Minibinder variants against a eukaryotic autophagy-related protein

The binder covers a surface of the target, a eukaryotic autophagy-related protein, where strands and a neighbouring helix form a hydrophobic patch bordered by charged side chains, most of them basic. The binder is a largely helical protein of 81 residues. Every verdict on binding rests on a predicted score for the interface, and the structures too are computed, not measured.

Target sequence: MAKSSFKIQHPLEKRQAESTRIREKYPDRIPVVVEKADRSDVPDIDKKKYLVPADLNVGQFVYVVRKRIKLSAEKAIFIFVENILPPSASLMSKIYEEHKDEDGFLYVTYSGENTFGSSEFH

Starting binder sequence: GAEEIEKIVERLAEEFVEALEAGDEEGAEAVIEEAEEEAKKIGKKIKNEEELKAYSKLLLFFMLAMDGDGKPDIVYKYFNY

Co-folded model of the target and the binder:
């Protein structure tokens, strides 16, 4: 149904070439695409593509995303990789190796809810 | 210490902004490469929360100073750390 807008806008061959070049030039960085979950009402992010330092953990990455979308301090944000909420202490480099796309990018979705694809509350 | 890390981040950010405002893309890229080397050294030696907080500022600079294509980006100036 809904596809990554980054994948829609950029052919696979160009995405693969780009990620390969980035990884060769910046081996300590992870090429990441960040997109908002379809049903979330949190602000849109102003940039989708990031070169994330390998030493960053998920919790630190969430901090960066919060700053980019200018989310107020009392509101929660969650990031998902392949619809799974990764542990905050996991390194982004570990997440990349386990979940990178065939194009060499890691795709990350953010949401204001901790249950991807759900709008129900308990 | 954490103060030394923060001084490094401040110096690198100033040099980066000056290079971009002067149109010196090669100078801006050199600052980003220096920041990457500093991040590797500092990341191995973090021992407390204050150093971790300062290191996070360096990682944020490093992440924000380069766009997703690997090109220098002045966006860092507008996030005010």
């Amino acid at each position: 149904m809904a596809k990554s807008s980054f994948k829609i806008q950029h052919p696979l061959e160009k995405r693969q070439a780009e990620s390969t070049r980035i990884r060769e030039k910046y081996p300590d960085r992870i090429p990441v695409v960040v997109e908002k979950a379809d049903r979330s009402d949190v602000p849109d992010i102003d940039k989708k593509k990031y070169l994330v330092p390998a030493d960053l953990n998920v919790g630190q990455f969430v901090y960066v995303v919060r700053k980019r979308i200018k989310l107020s301090a009392e509101k929660a944000i969650f990031i998902f990789v392949e619809n799974i909420l990764p542990p905050s202490a996991s390194l982004m480099s570990k997440i990349y190796e386990e979940h990178k796309d065939e194009d060499g990018f890691l795709y990350v979705t953010y949401s204001g809810e901790n249950t991807f694809g759900s709008s129900e509350f308990h | 210490g954490a103060e030394e890390i923060e001084k490094i981040v401040e110096r690198l950010a100033e040099e980066f902004v000056e290079a971009l405002e002067a149109g010196d893309e090669e100078g801006a890229e050199a600052v980003i490469e220096e920041a990457e080397e500093e991040a590797k050294k500092i990341g191995k030696k973090i021992k407390n929360e204050e150093e971790l907080k300062a290191y996070s500022k360096l990682l944020l600079f490093f992440m924000l100073a380069m766009d997703g294509d690997g090109k220098p980006d002045i966006v860092y100036k507008y996030f005010n750390y």

In the starting model, the binder's third helix lies across the patch, which includes target Tyr50, Val52, Pro53, Leu56, Phe61 and Val64. The following loop runs past target Tyr26, Lys47 and Lys49, and the binder's tail reaches target Lys67 and Arg68.

Each mutant is made from, and compared with, the template: the best design so far, initially the starting binder. All mutations are in the binder, and residues belong to it unless marked as the target's.

1. Met63Leu changes a third-helix residue that nestles among target Tyr50, Val52, Pro53, Phe61 and Val64. The mutant scores below the template. It has no reliably modelled position on the target, so contacts cannot explain why this conservative exchange costs anything in the starting sequence.

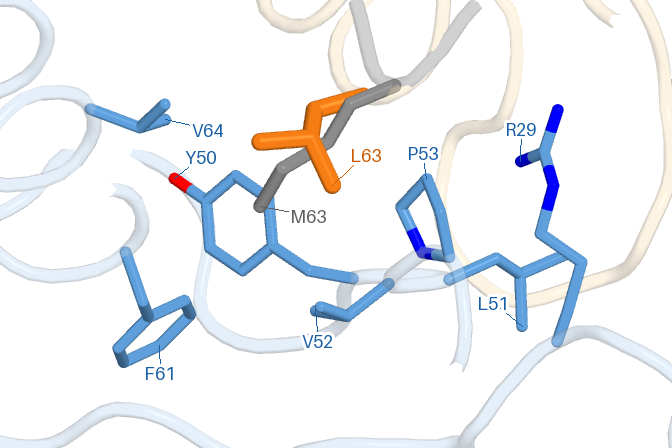
Met63Leu, with the old side chain in gray, the new one in orange and target residues, including Tyr50, Val52 and Phe61, in blue. Each close-up shows one of several predicted models, with close polar atoms joined by dashes; some don't hold up in repeat predictions, and the text doesn't count them.

2. Met63Trp puts a large ring on the same patch, and Asp67Trp replaces a loop residue that only grazes target Lys47 and Leu51. By the model, this mutant is less likely to bind. Its placement is uncertain. Tryptophan may be too bulky for position 63, but either mutation could be responsible.

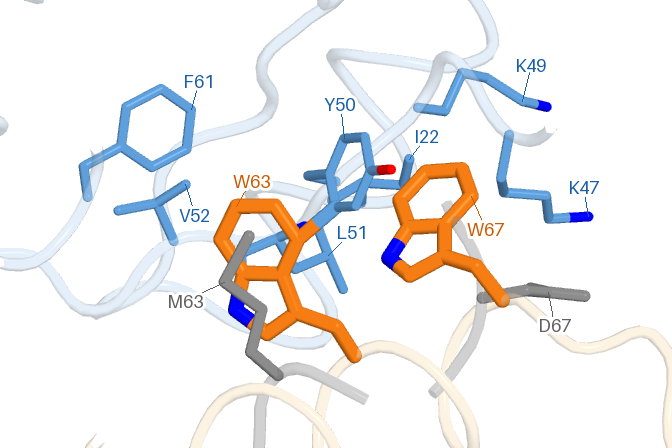
Met63Trp and Asp67Trp, with target Lys47, Tyr50, Leu51, Val52 and Phe61.

3. Leu59Ala and Leu60Gln alter adjacent third-helix leucines, which rest on target Leu56 and Tyr63 respectively. The pair scores below the template, and the model settles on no clear binding mode. Shortening one side chain and making the other polar plausibly removes hydrophobic contact, though the two effects cannot be separated.

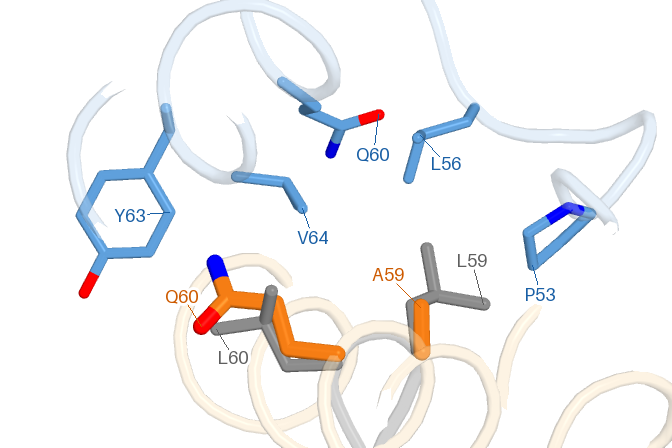
Leu59Ala and Leu60Gln laid onto the template's pose, near target Leu56, Gln60 and Tyr63.

4. Gly68Trp adds a side chain where the loop passes lightly over target Ile22, Lys49, Tyr50 and Leu51. Binding is predicted to be less likely. No dependable complex emerges, so the cause stays open; the loop may have trouble accommodating this particular ring.

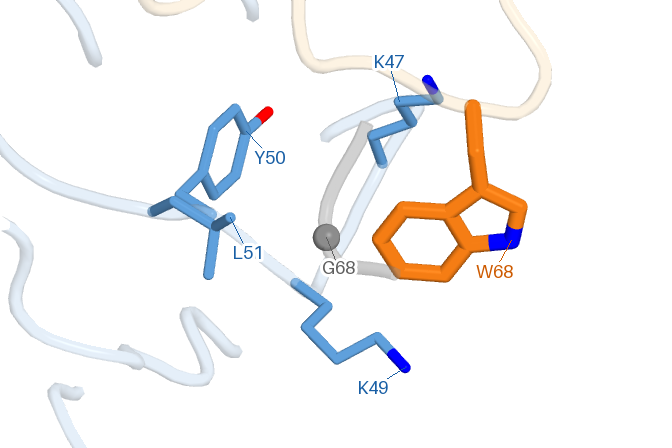
Gly68Trp superposed on the template's pose, beside target Lys47, Lys49, Tyr50 and Leu51.

5. Asp73Tyr replaces the loop aspartate that forms a salt bridge with target Lys47. The result scores below the template and cannot be placed with confidence. Tyrosine is uncharged, so loss of the ion pair is a reasonable explanation.

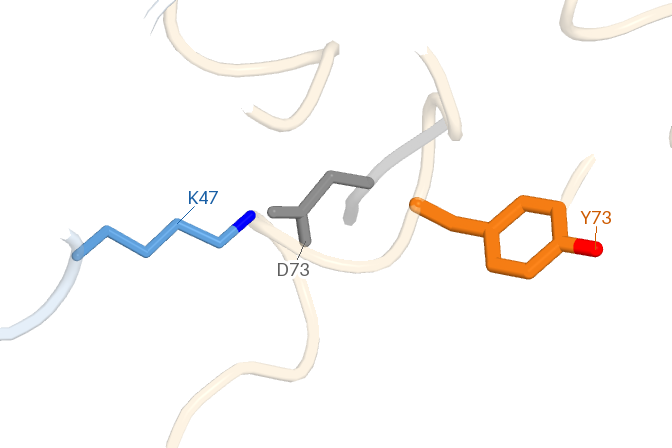
Asp73Tyr laid onto the template's pose, next to target Lys47.

6. Lys40Gly removes a second-helix lysine that pairs with target Asp28, while Leu64Val shortens a third-helix residue in marginal contact with target Arg68. The model rates this mutant less likely to bind and leaves its orientation unresolved. Both new residues suit a helix less well than those they replace, which could matter as much as the salt bridge.

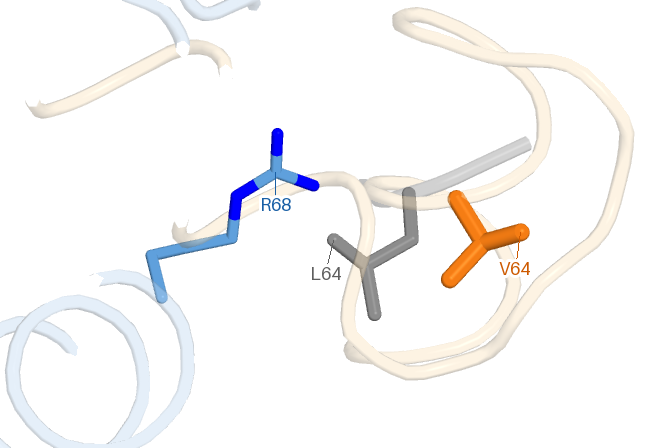
Leu64Val overlaid on the template's pose, with target Arg68.

7. Phe62Leu changes a third-helix residue that lies against target Arg29 and Pro53 and has a backbone hydrogen bond to that arginine. This mutant scores far above the template and takes its place. Leucine keeps the hydrogen bond but gives up the packing, so added contact does not explain the gain. Perhaps the smaller side chain lets the helix seat more easily.

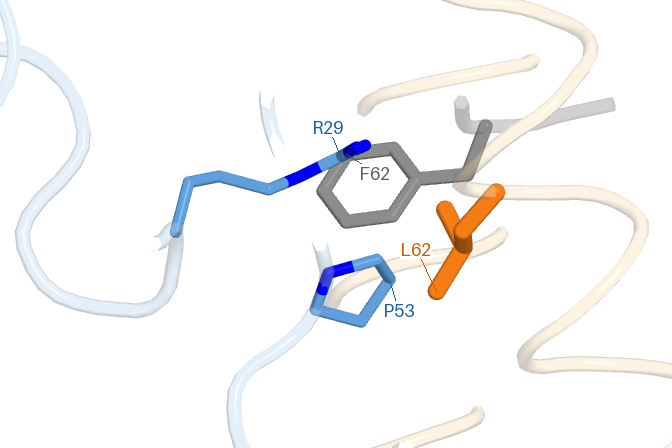
Phe62Leu, with target Arg29 and Pro53.

8. Met63Asp puts a carboxylate where methionine meets target Tyr50, Val52, Pro53, Phe61 and Val64. Against the new template, the mutant is far less likely to bind, by the model. It lacks a trustworthy pose, but the probable cause is the cost of taking a charge out of water and into nonpolar surroundings.

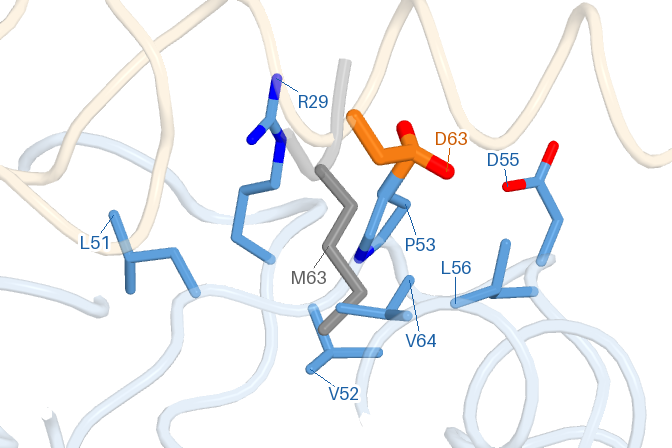
Met63Asp among target Leu51, Val52, Pro53, Leu56 and Val64.

9. Leu59Arg and Leu64Gln make the third helix more polar. In the template, Leu59 touches target Asp55 and Leu56, and Leu64 touches target Val64. The mutant scores far below the template. Arg59 contacts target Pro53 and forms a salt bridge with target Asp55 but leaves target Leu56; Gln64 retains the old contact and hydrogen-bonds to target Lys67. The new polar bonds apparently fail to make up for the leucines.

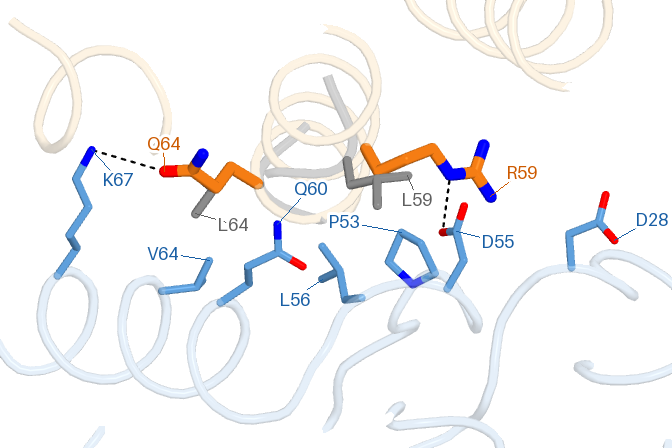
Leu59Arg and Leu64Gln, with target Asp55, Leu56, Val64 and Lys67.

10. Gly43Lys, in the second helix, and Val75Ser, in the fourth, change residues with no consistent target contact in the template. Together they score above it, and both are carried forward. Lys43 lies against target Asp55 and forms a salt bridge with it, while Ser75 just brushes target Arg68. The ion pair is a plausible contributor, as is replacing a helical glycine, but neither mutation is tested alone.

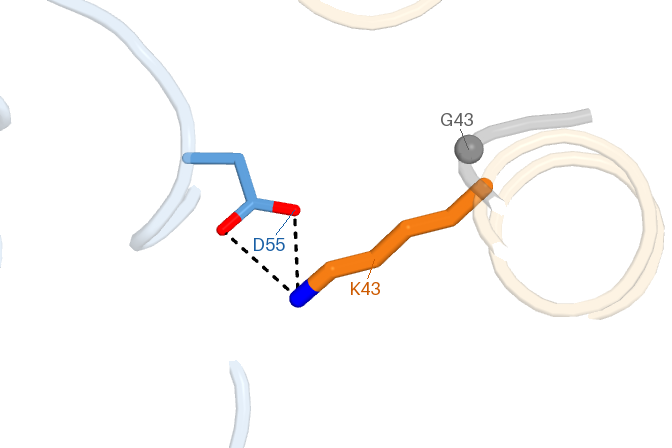
Gly43Lys beside target Asp55.

11. Leu62Phe restores the ring at the residue with a backbone hydrogen bond to target Arg29, and Gly70Asn replaces a loop glycine whose backbone bonds to target Tyr26. Predicted binding becomes far less likely. Phe62 meets target Arg29 and Pro53 without the hydrogen bond. Asn70 bonds to target Tyr26 and Arg29 and touches target Leu51, while Met66 loses target Tyr26 and Arg29, and Leu60 loses target Gln60. Mutant 7 casts suspicion on the phenylalanine, though asparagine may also displace Met66.

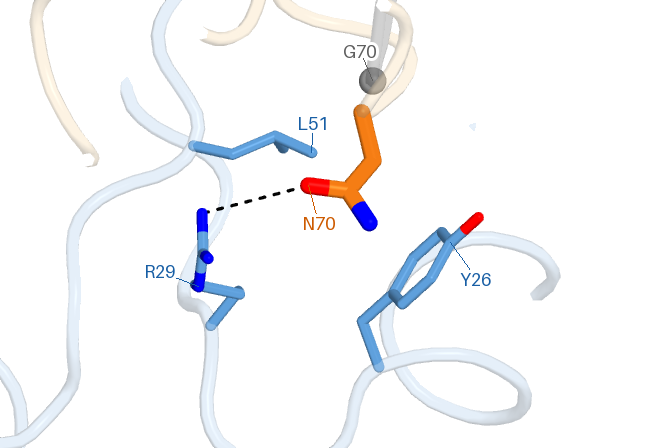
Gly70Asn, with target Tyr26, Arg29 and Leu51.

12. Ser56His exchanges a third-helix serine that hydrogen-bonds to target Gln60. The mutant scores about level with the template, which is retained. Histidine leans on the same glutamine without the hydrogen bond, suggesting an even trade of one modest contact for another.

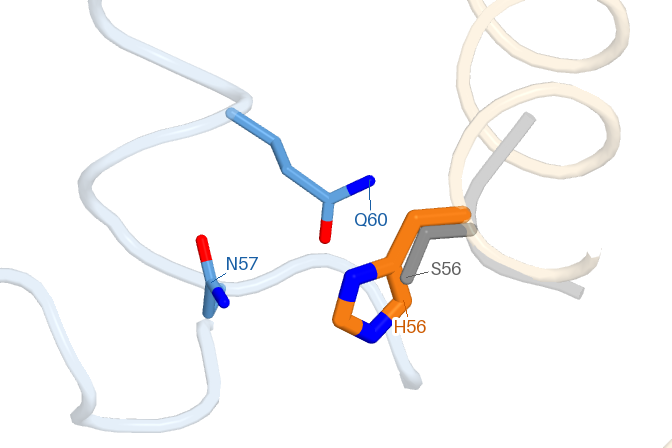
Ser56His near target Asn57 and Gln60.

13. Gly68Ile introduces a branched side chain where the loop skims target Ile22, Lys49, Tyr50 and Leu51. It scores below the template. Isoleucine packs against these residues, and new contacts link Leu59 to target Pro53 and Met66 to target Lys47. However, Asp69 switches its salt bridge from target Lys49 to target Arg21, and Gly70 loses its backbone bond to target Tyr26. The rearrangement of the loop may cost more than the packing returns.

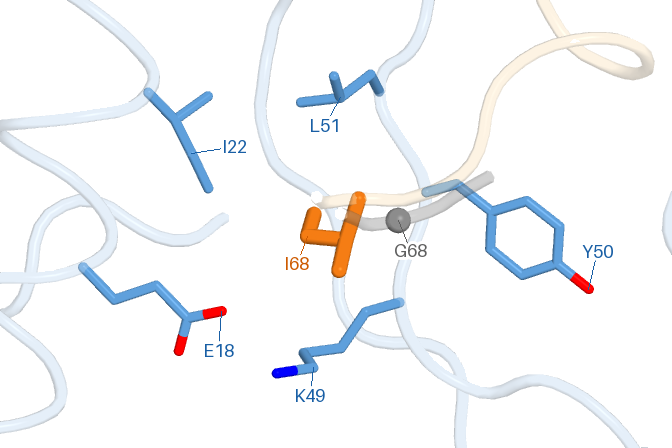
Gly68Ile, with target Glu18, Ile22, Lys49, Tyr50 and Leu51.

14. Ser56Arg replaces the serine bonded to target Gln60, and Met63Leu replaces the methionine on the hydrophobic patch. The model finds this mutant more likely to bind, and it becomes the template. Arg56 lies along target Gln60 with a backbone hydrogen bond to it, and Leu63 keeps all of methionine's partners. Leu60 loses contact with target Gln60, and Asp73 loses a salt bridge to target Arg68. Since Met63Leu alone lowers the starting design's score, either Arg56 outweighs it or the intervening mutations change its effect.

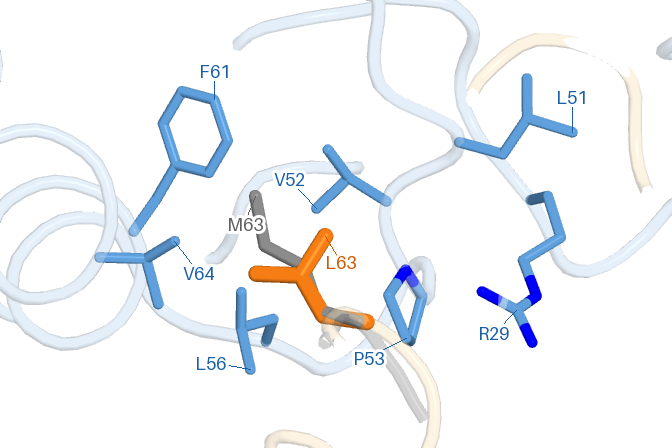
Met63Leu among target Val52, Pro53, Phe61 and Val64.

15. Gly68Tyr returns to the loop glycine, now in faint contact with target Glu18, Ile22, Lys47 and Lys49 through Leu51. The score is essentially unchanged, and glycine stays. Tyrosine packs broadly here, reaching target Phe105 and hydrogen-bonding to target Glu18. Meanwhile Met66 leaves target Leu51, and Asp69 parts from both its partner, target Lys49, and the like-charged target Glu18. Gains and losses seem to cancel, so size alone does not decide what fits here.

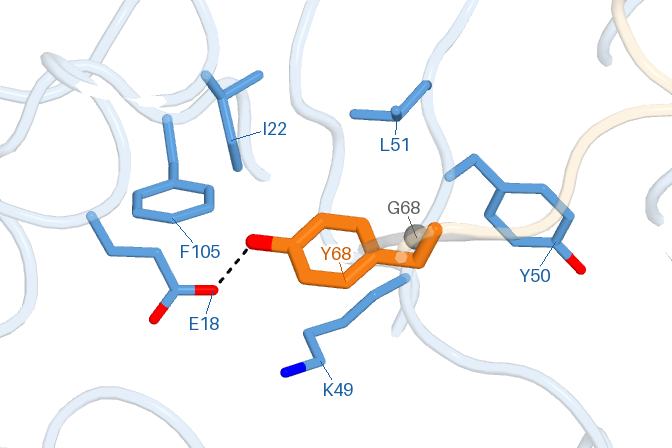
Gly68Tyr, with target Glu18, Ile22, Lys49, Leu51 and Phe105.

16. Asp73Gln substitutes a neutral amide for the carboxylate paired with target Lys47. By the model, the mutant is less likely to bind. Glutamine makes only glancing contact with the lysine. Taken with Asp73Tyr, this suggests that the position needs negative charge and that polarity is not enough.

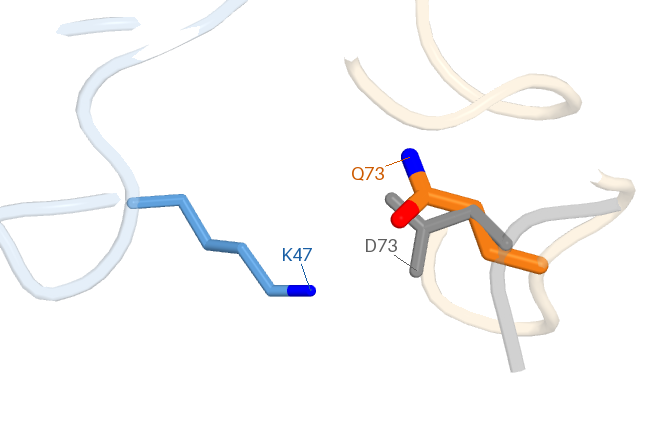
Asp73Gln next to target Lys47.

17. Ile32Val trims a second-helix residue that scarcely reaches target Arg29. Mutant and template score about the same, so the mutation is not kept. Valine is equally peripheral, which probably explains the tolerance. A salt bridge appears between Lys40 and target Asp28 without evident benefit.

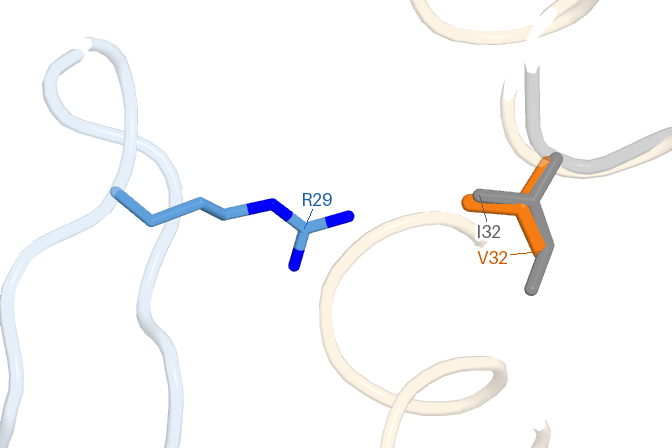
Ile32Val, with target Arg29.

18. Arg56Phe changes the residue lying on target Gln60. Asp69Gly removes a loop aspartate that sits near target Glu18, pairs with target Lys49 and has a backbone hydrogen bond to target Arg21. The combination scores far below the template. Phe56 still touches the glutamine but without the hydrogen bond, Gly69 holds no stable contact, and Phe79 comes off target Arg68. A loosened loop is a likely cause, although losing the arginine may also count.

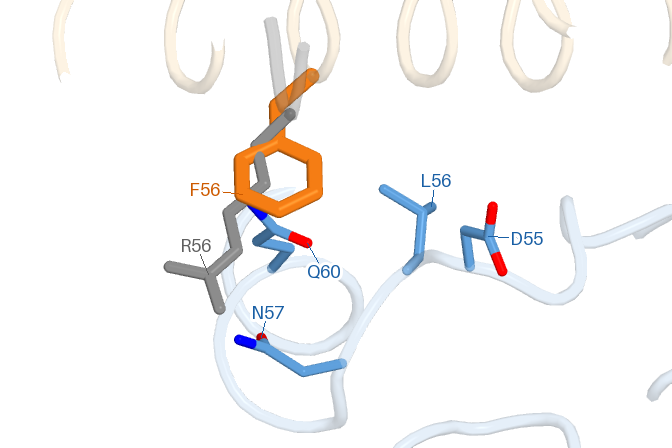
Arg56Phe near target Asp55, Leu56, Asn57 and Gln60.

19. Lys43Asn replaces the lysine paired with target Asp55, and Leu59Tyr enlarges the leucine resting on target Asp55 and Leu56. This mutant is predicted to be far less likely to bind, and the template stands. Asn43 makes no lasting contact. Tyr59 keeps leucine's partners, adds target Pro53 and hydrogen-bonds to target Asp55, while Tyr55 loses its own bond to that aspartate. Lys40 gains a salt bridge to target Asp28, and Phe79 loses target Arg68. Disruption around target Asp55, from either mutation, may explain the drop.

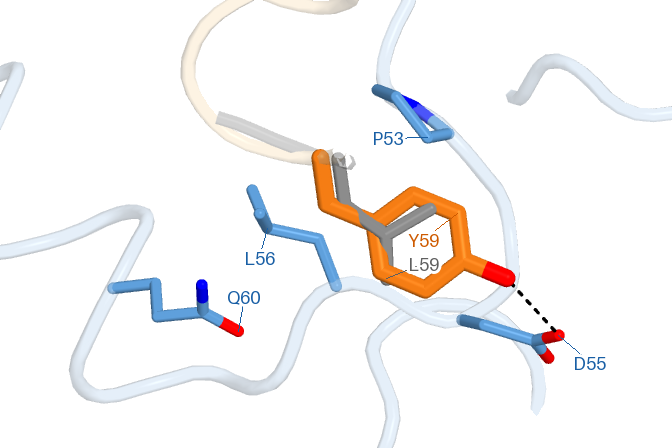
Leu59Tyr, with target Pro53, Asp55, Leu56 and Gln60.

The best design overall is mutant 14, which carries Gly43Lys, Ser56Arg, Phe62Leu, Met63Leu and Val75Ser. It scores far above the starting binder, and its interface is predicted with confidence.

Final binder sequence: GAEEIEKIVERLAEEFVEALEAGDEEGAEAVIEEAEEEAKKIKKKIKNEEELKAYRKLLLFLLLAMDGDGKPDISYKYFNY

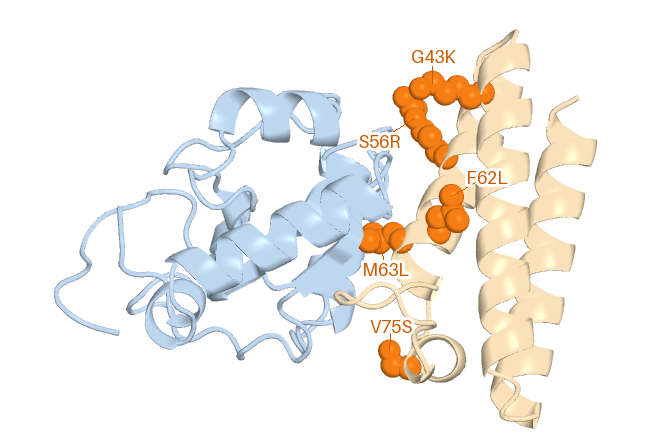
The whole final complex, with the target in pale blue, the binder in pale orange and side chains that differ from the start as orange spheres.

The predictions favor medium-sized aliphatic side chains along the binder's third helix. Position 63 sits on target Tyr50, Val52, Pro53, Phe61 and Val64, where leucine and methionine make the same contacts and the choice may depend on the surrounding sequence. Aspartate is strongly disfavored there. Leucine over phenylalanine at 62, beside target Arg29, is the only gain traced to a single mutation. Leucine is also the safest choice at 59, against target Leu56, and at 64, against target Val64, although their replacements are tested only alongside other mutations.

Around this core, the predictions favor complementary charges: aspartate at 73 for target Lys47 and, on the evidence of double mutants, aspartate at 69 for target Lys49 and lysine at 43 for target Asp55. Position 56, on target Gln60, accepts several polar side chains and is arginine in the best design. Met66, on target Tyr26, Arg29 and Leu51, and Phe79, on target Lys67 and Arg68, add packing but are never varied. The loop is best left with glycine at 68, where tyrosine only ties and isoleucine and tryptophan score lower, and, less certainly, at 70. Mutations that add contacts while displacing existing ones in the loop or around target Asp55 bring no predicted gain and are best avoided.